The target is the Halobacterial output domain-containing protein from Mycolicibacterium.

Target sequence: MDSAVATFTPEAEVTDEGRTYRGRDEITVWLSEAGSEYTYTTEFDHASTVGTAYADVVQHLEGDFPGGVADLHYRFTLDGELISRLVIEP

Starting minibinder: MSRPLSWEELLEAVRRRVERSGSPEAREYLERLASLSGPERDLAYAVVMFFLNKGDREFAEEWLRAAVELAEEAARR

A model of the two together, with the target as the first chain:
């Protein structure tokens, strides 16, 4: 369970829904937060990389959230096999 | 205390989820994941570990597909 936070560098940053969590203590809080209040399906749309240091995974969502349809970006900045930054945004 | 999963531990965690799903397509992606090496494996590791740690615990074979395709694309330069 707590091994999840170890996949981030000690000073990693996560930005999700406009909120930024910095460092493993705050990211642990982010990981423990309740799941989505909405019900939705996801479908992989596309992904891209710059070498092995940056990846952007785009998921197509359909569900009962406002608008009902969205493309969501998961933008990873990597330091080896660890995540140094993750931004989750439409 | 906490430590990152080894590659083999990650593969086992993914394997259990693939078997629960029963999806032949997911099994194919698992085999491709297991064949990775080098820096592109590190990329796949990060993406898969994020997926495994997603709060809803739902297996989403699309994340497995994404990780494999990202790594294979990175290997092509």
């Amino acid at each position: 369970m707590d091994s999840a936070v170890a996949t981030f560098t000690p000073e990693a940053e996560v930005t999700d829904e406009g909120r930024t969590y910095r460092g493993r203590d705050e990211i642990t809080v982010w990981l423990s937060e309740a799941g989505s209040e909405y019900t939705y399906t996801t479908e992989f749309d596309h992904a891209s990389t710059v070498g092995t240091a940056y990846a952007d995974v785009v998921q197509h969502l359909e569900g009962d959230f406002p608008g009902g349809v969205a493309d969501l970006h998961y933008r990873f900045t990597l330091d080896g096999e660890l995540i140094s930054r993750l931004v989750i945004e439409p | 205390m906490s430590r990152p999963l080894s590659w083999e531990e990650l593969l086992e965690a993914v394997r259990r989820r693939v078997e629960r799903s029963g999806s032949p397509e997911a099994r194919e992606y698992l085999e491709r994941l297991a064949s990775l090496s080098g820096p592109e494996r590190d990329l796949a590791y990060a993406v898969v570990m994020f997926f495994l740690n997603k709060g809803d615990r739902e297996f989403a074979e699309e994340w497995l597909r994404a990780a494999v395709e990202l790594a294979e694309e990175a290997a092509r330069r």

All structures and outcomes described here are computed predictions, not experimental measurements.

The D42N/W63F mutant is built from the starting design and is predicted to be the stronger binder. On binder helix 3, D42 places a negative charge near the target's E81, whereas neutral N42 still contacts E81 and hydrogen-bonds to the G80 backbone. On helix 4, the smaller F63 keeps the target's Q59 but gives up V57, Y74 and F76. Relief of charge repulsion is a plausible cause, though neither mutation is tested alone. The mutant becomes the baseline.

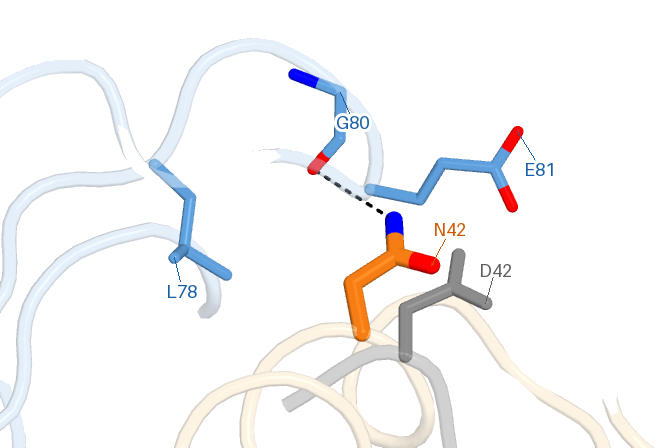
D42N beside target L78, G80 and E81, with the old side chain in gray, the new one in orange and target residues in blue. The close-ups each come from a single predicted structure, whose polar contacts are dashed; the text goes by what most predictions agree on, which may be fewer bonds.

F50N is predicted to render the binder less potent than the baseline. F50, on helix 3, lies against a hydrophobic patch formed by the target's W30, Y74, F76 and L86, of which N50 reaches only F76. A small polar amide probably covers this surface poorly, and F50 is retained.

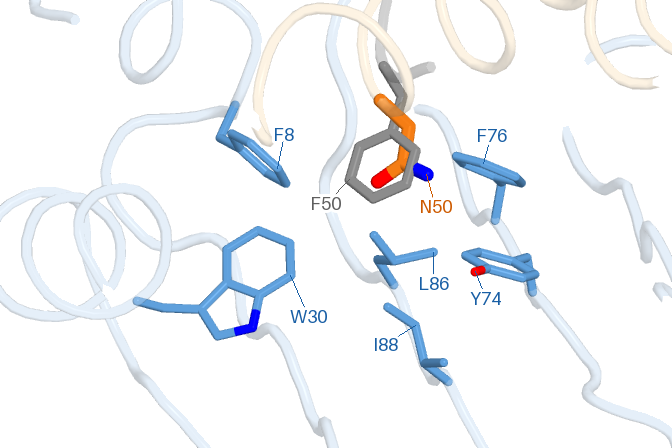
F50N with target F8, W30, Y74, F76, L86 and I88.

Under F63Y/R77Q, the modelled interaction with the target is favoured. Where F63 only rests against the target's Q59, Y63 hydrogen-bonds to it and also contacts F44. At the binder's C-terminus, R77 merely grazes target T49, while Q77 hydrogen-bonds to the G51 backbone. Either new polar contact could account for the gain, and both mutations are carried forward.

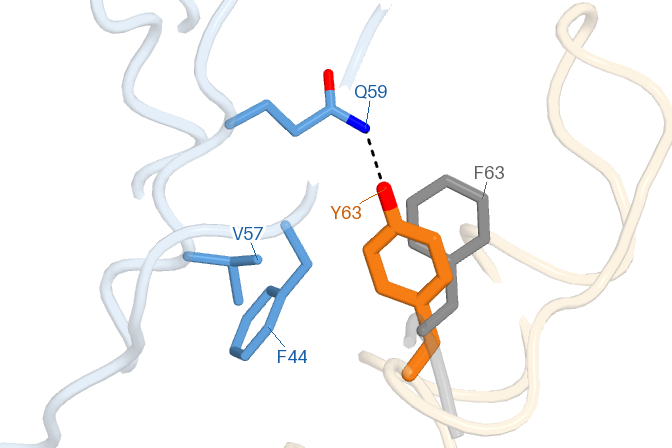
F63Y with target F44, V57 and Q59.

The F50I mutant is expected to bind more strongly than the baseline. Isoleucine keeps the target's F8, F76 and L86, releases W30 and Y74, and adds I83, while the binder's A46 comes against F76. Together with F50N, this suggests that the site needs a hydrophobic side chain but not a ring. I50 joins the baseline.

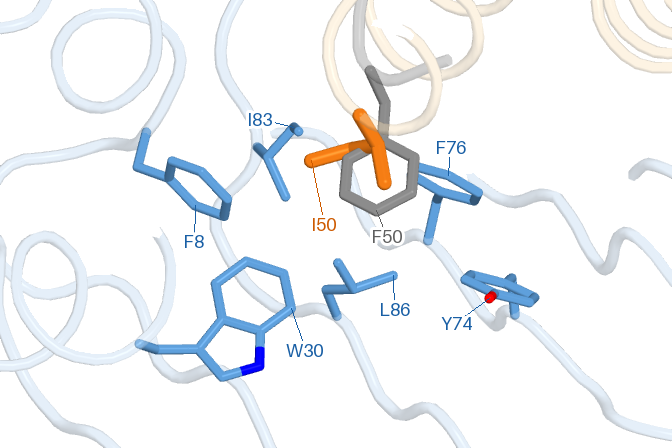
F50I with target F8, W30, Y74, F76, I83 and L86.

N53S/Q77R is predicted to make the binder far less potent. In the baseline, N53 on helix 3 contacts the target's A4, and Q77 hydrogen-bonds to T49 and the G51 backbone. The mutant has no reliable docking, so its own contacts cannot be read. Earlier designs dock with R77, so arginine alone is not a clear explanation. Neither mutation is kept.

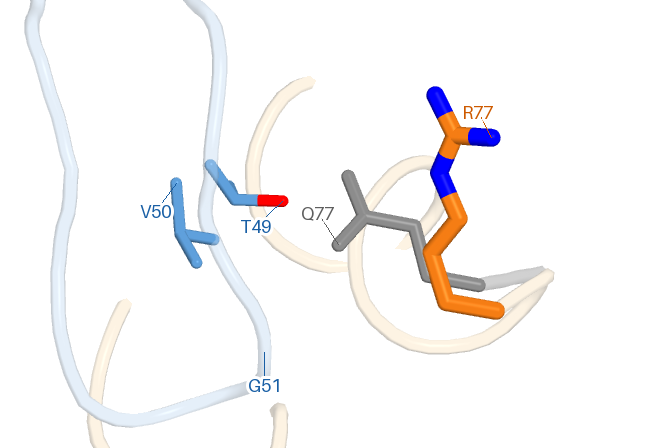
Q77R with target T49, V50 and G51, the mutant overlaid on the earlier pose.

With F51L/Q77R, the computed interaction is strongly disfavoured. The mutant removes the helix 3 ring that lies against the target's Q59 and Y74, along with the glutamine that bonds to T49 and G51, and it cannot be placed with confidence. The recurrence of Q77R casts suspicion on it, but F51L may also contribute. The baseline stands.

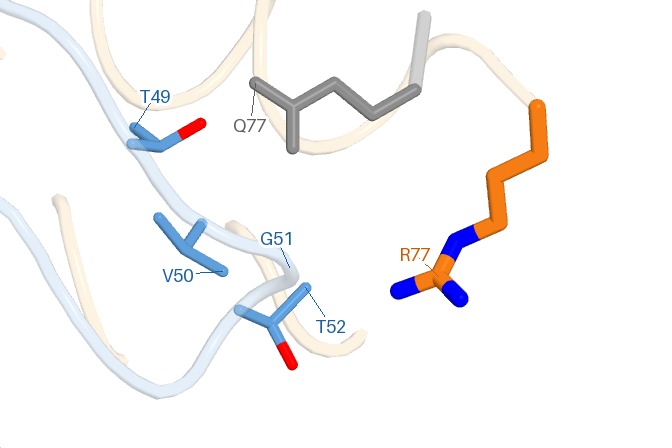
Q77R with target T49, V50, G51 and T52, the mutant superposed on the earlier pose.

The K54S/E69L mutant is predicted to be a much weaker binder than the baseline and is discarded. K54, on helix 3, lies along the target's W30 and hydrogen-bonds to its backbone, while E69, on helix 4, only brushes F44. No dependable pose emerges. Serine may be too short to cover W30, although the effect of E69L cannot be separated.

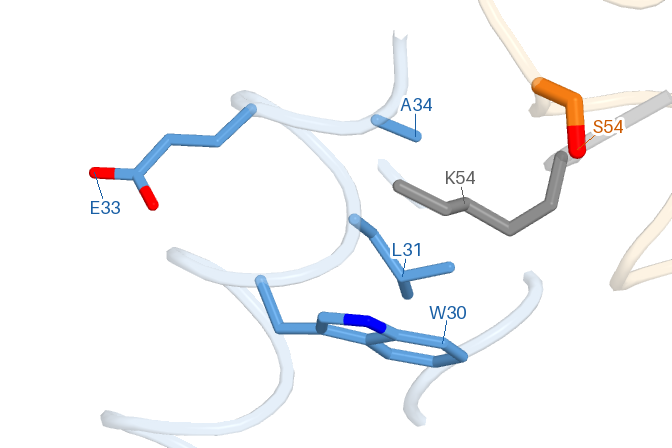
K54S with target W30, L31, E33 and A34.

E62R/A66M is expected to leave the binder far less potent. On helix 4, E62 hydrogen-bonds to the target's T42 and the F44 backbone, and A66 sits against F44. R62 instead bonds to Y40, Q59 and Y74, and M66 contacts V57 and Y74. The binder shifts, and its P4, L5 and P39 lose their target contacts. The longer side chains appear to gain local contacts at the expense of the overall fit, and both are rejected.

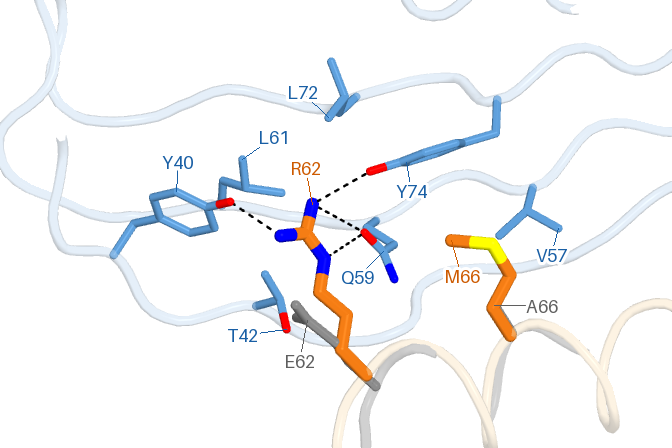
E62R and A66M with target Y40, T42, V57, Q59, L61, L72 and Y74, the old binder overlaid on the new pose.

Under R65M/E73S, the predicted interaction is strongly disfavoured. Both positions are on helix 4, where R65 lies against the target's F44 and E73 only skims T49. The mutant's placement is uncertain, and these modest contacts do not explain so large a loss. The baseline is unchanged.

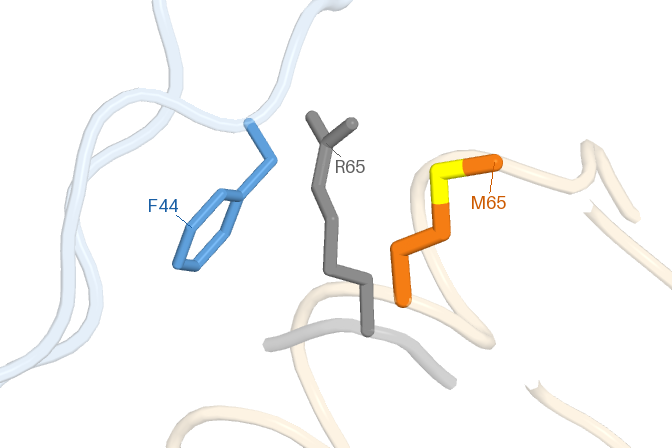
R65M beside target F44.

The V47F/E62I mutant is modelled as a far weaker binder and is set aside. On helix 3, V47 contacts the target's F76, and the larger F47 also reaches V57 and Y74. I62 touches T42 but cannot form the glutamate's hydrogen bonds. The binder again moves, losing contact with target S3, T52 and E81. Added bulk at 47, lost anchoring at 62, or both may be responsible.

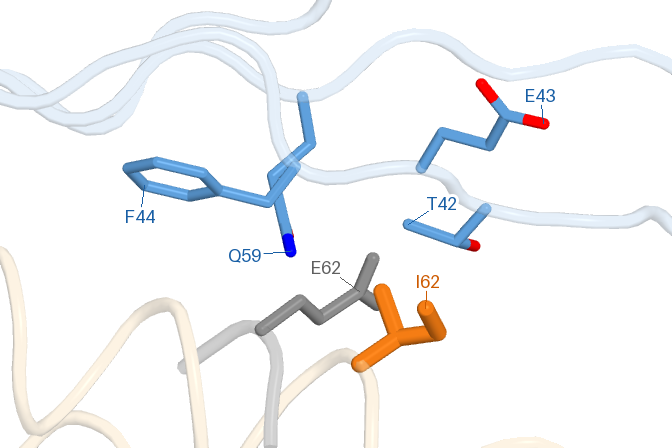
E62I with target T42, E43, F44 and Q59.

V47I is predicted to render the binder far less potent, so valine stays. Isoleucine contacts the target's F76 just as valine does, and the only loss is between binder L43 and target T49. The contacts hardly account for the size of the effect, but alongside V47F the result suggests that this position has little spare room.

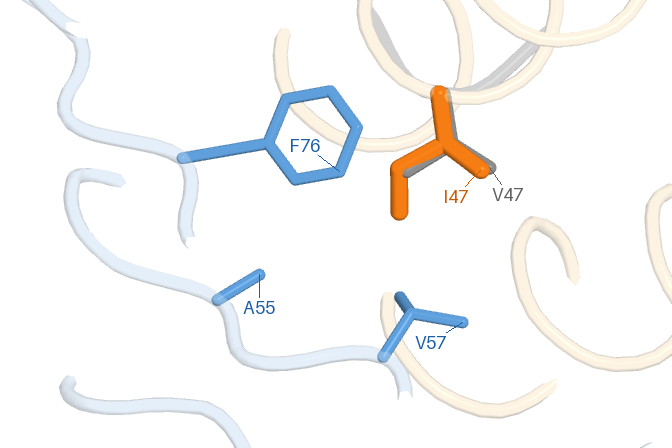
V47I with target A55, V57 and F76.

With K54T/Q77F, the interaction is expected to be strongly disfavoured. Threonine lacks the reach of K54 along the target's W30, and phenylalanine cannot reproduce the side-chain hydrogen bonding of Q77 near T49 and G51. Without a trustworthy pose, both explanations remain tentative. Neither mutation is adopted.

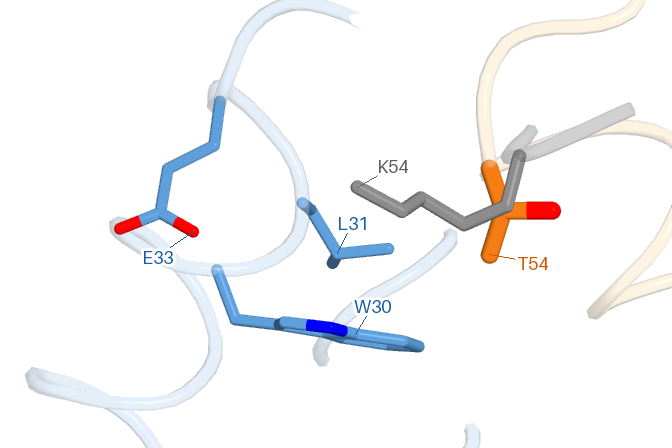
K54T with target W30, L31 and E33, the mutant overlaid on the earlier pose.

The F51Y/Q77L mutant is predicted to bind much more weakly than the baseline. It adds a hydroxyl to the ring facing the target's Q59 and Y74, and removes the amide that bonds to T49 and G51. Docking is again unresolved. Each replacement of Q77 has accompanied a large predicted loss, but always with a second mutation. F51 and Q77 remain.

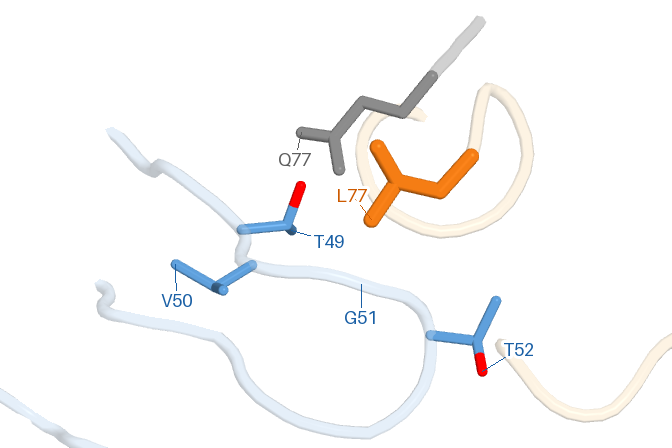
Q77L with target T49, V50, G51 and T52.

L70A is predicted to make the binder more potent and is carried forward. L70, on helix 4, presses on the target's strand residues A47, S48, T49 and A55, whereas alanine only lightly touches this surface. Binder L43, E69 and E73 gain contacts with target A55, F44 and T49, respectively, although some others lapse, including the bond from Q77 to target G51. Removing bulk probably lets the helix settle better against the strands.

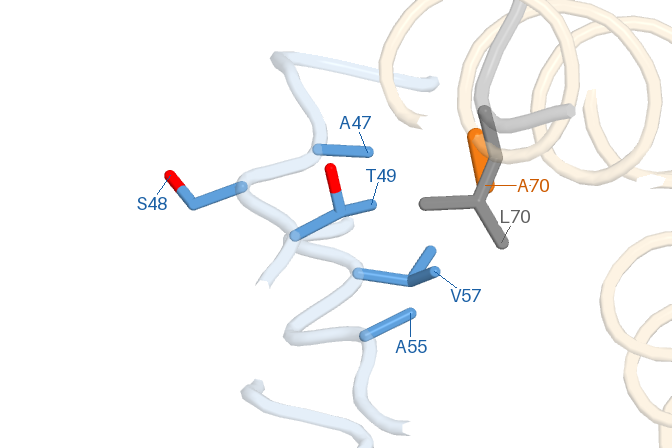
L70A with target A47, S48, T49, A55 and V57.

Under L5I/A46G, the modelled interaction is strongly disfavoured. L5, in the binder's N-terminal loop, contacts the target's S3, while I5 only grazes F44 in a shifted pose. A46, on helix 3, fits against target F76 and I83, but G46 scarcely reaches F76. Glycine removes a packing methyl group and tends to destabilize helices, which may contribute. Both mutations are dropped.

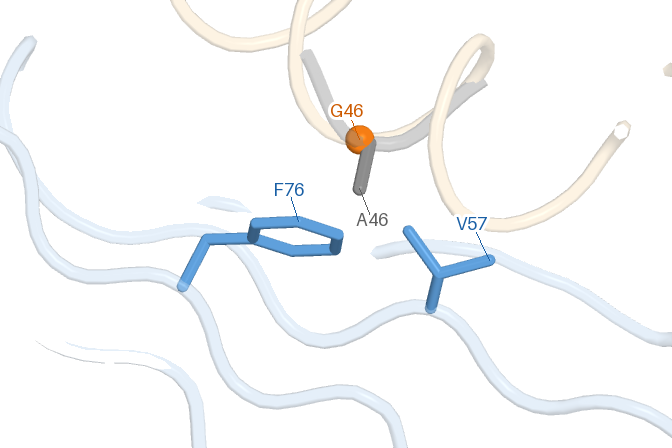
A46G with target V57 and F76, the old binder superposed on the new pose.

The R65F mutant is predicted to bind about as strongly as the baseline. Phenylalanine rests on the target's F44 as arginine does, and the regained contacts of binder Y63 with Q59 and Q77 with G51 bring no clear advantage. The positive charge at 65 therefore seems dispensable, but R65 is retained.

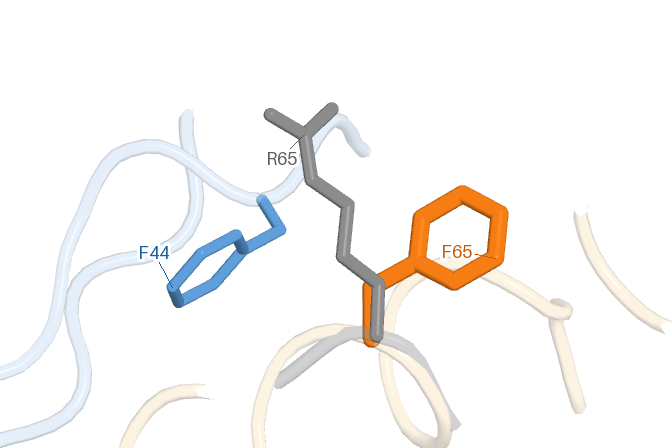
R65F beside target F44.

K54I/A74M is expected to render the binder more potent. I54 gives up the lysine's hydrogen bond to the target's W30 backbone and its contact with L31, but stays on W30 and reaches A34. On helix 4, M74 covers target T49 and T52 as A74 does, without the backbone hydrogen bond to T49. Greater hydrophobic coverage may outweigh the lost bonds, which would also fit the poor results of mutants with serine or threonine at 54. The pair enters the baseline, with the credit undivided.

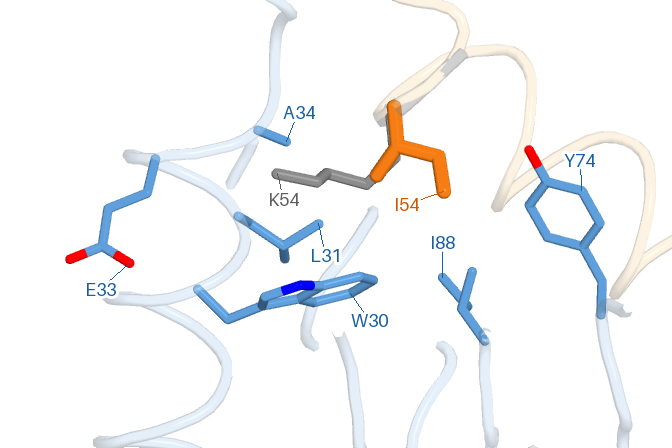
K54I with target W30, L31, E33, A34, Y74 and I88.

With S2P/Y63F, the predicted interaction is disfavoured. In the binder's N-terminal loop, P2 still contacts the target's D2 but loses the serine's hydrogen bond to its backbone. F63 keeps the tyrosine's contact with target T42 and adds Q59. The lost bond is a plausible cause, though the tyrosine hydroxyl may also matter. The baseline is kept.

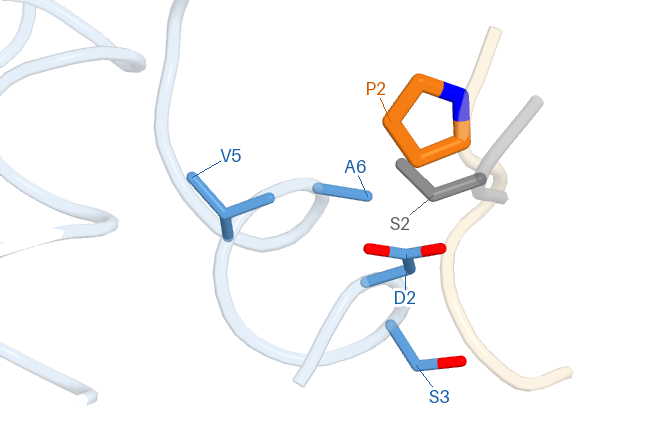
S2P with target D2, S3, V5 and A6.

The best design is the K54I/A74M mutant, which carries D42N/F50I/K54I/W63Y/L70A/A74M/R77Q relative to the start. It has a confidently modelled interface and is predicted to bind far better than the starting design.

Final sequence: MSRPLSWEELLEAVRRRVERSGSPEAREYLERLASLSGPERNLAYAVVMIFLNIGDREFAEEYLRAAVEAAEEMARQ

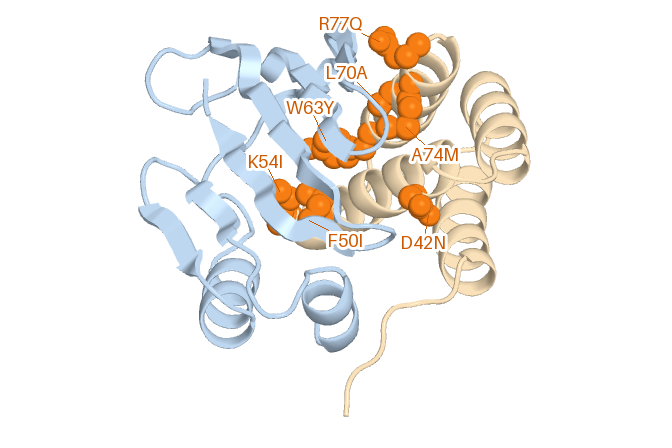
The final complex, with the target in pale blue, the binder in pale orange and side chains that differ from the start as orange spheres.

Against this target, the predictions favour compact hydrophobic side chains on binder helix 3: A46, V47 and I50 around the target's F76, with I50 extending to F8, I83 and L86. Binder L43, F51 and I54 continue this face over target L78, Y74 and W30, and neutral N42 suits the acidic E81. On helix 4, the favoured designs keep E62 at the backbone of target F44, tyrosine at 63, alanine at 66 and 70, and methionine at 74 over target T49 and T52, while 65 accepts arginine or phenylalanine. At the ends, they retain S2 for its hydrogen bond to target D2, and Q77, although the latter makes no clear contact in the final model.

The clearest things to avoid are a small polar residue at 50 and extra bulk at 47 or 70. Paired mutations argue more tentatively against an acid at 42, glycine at 46, short polar residues at 54, and replacing F51, E62 or Q77. Overall, the predictions favour side chains that fit without displacing the helices, even over larger ones that reach more of the target.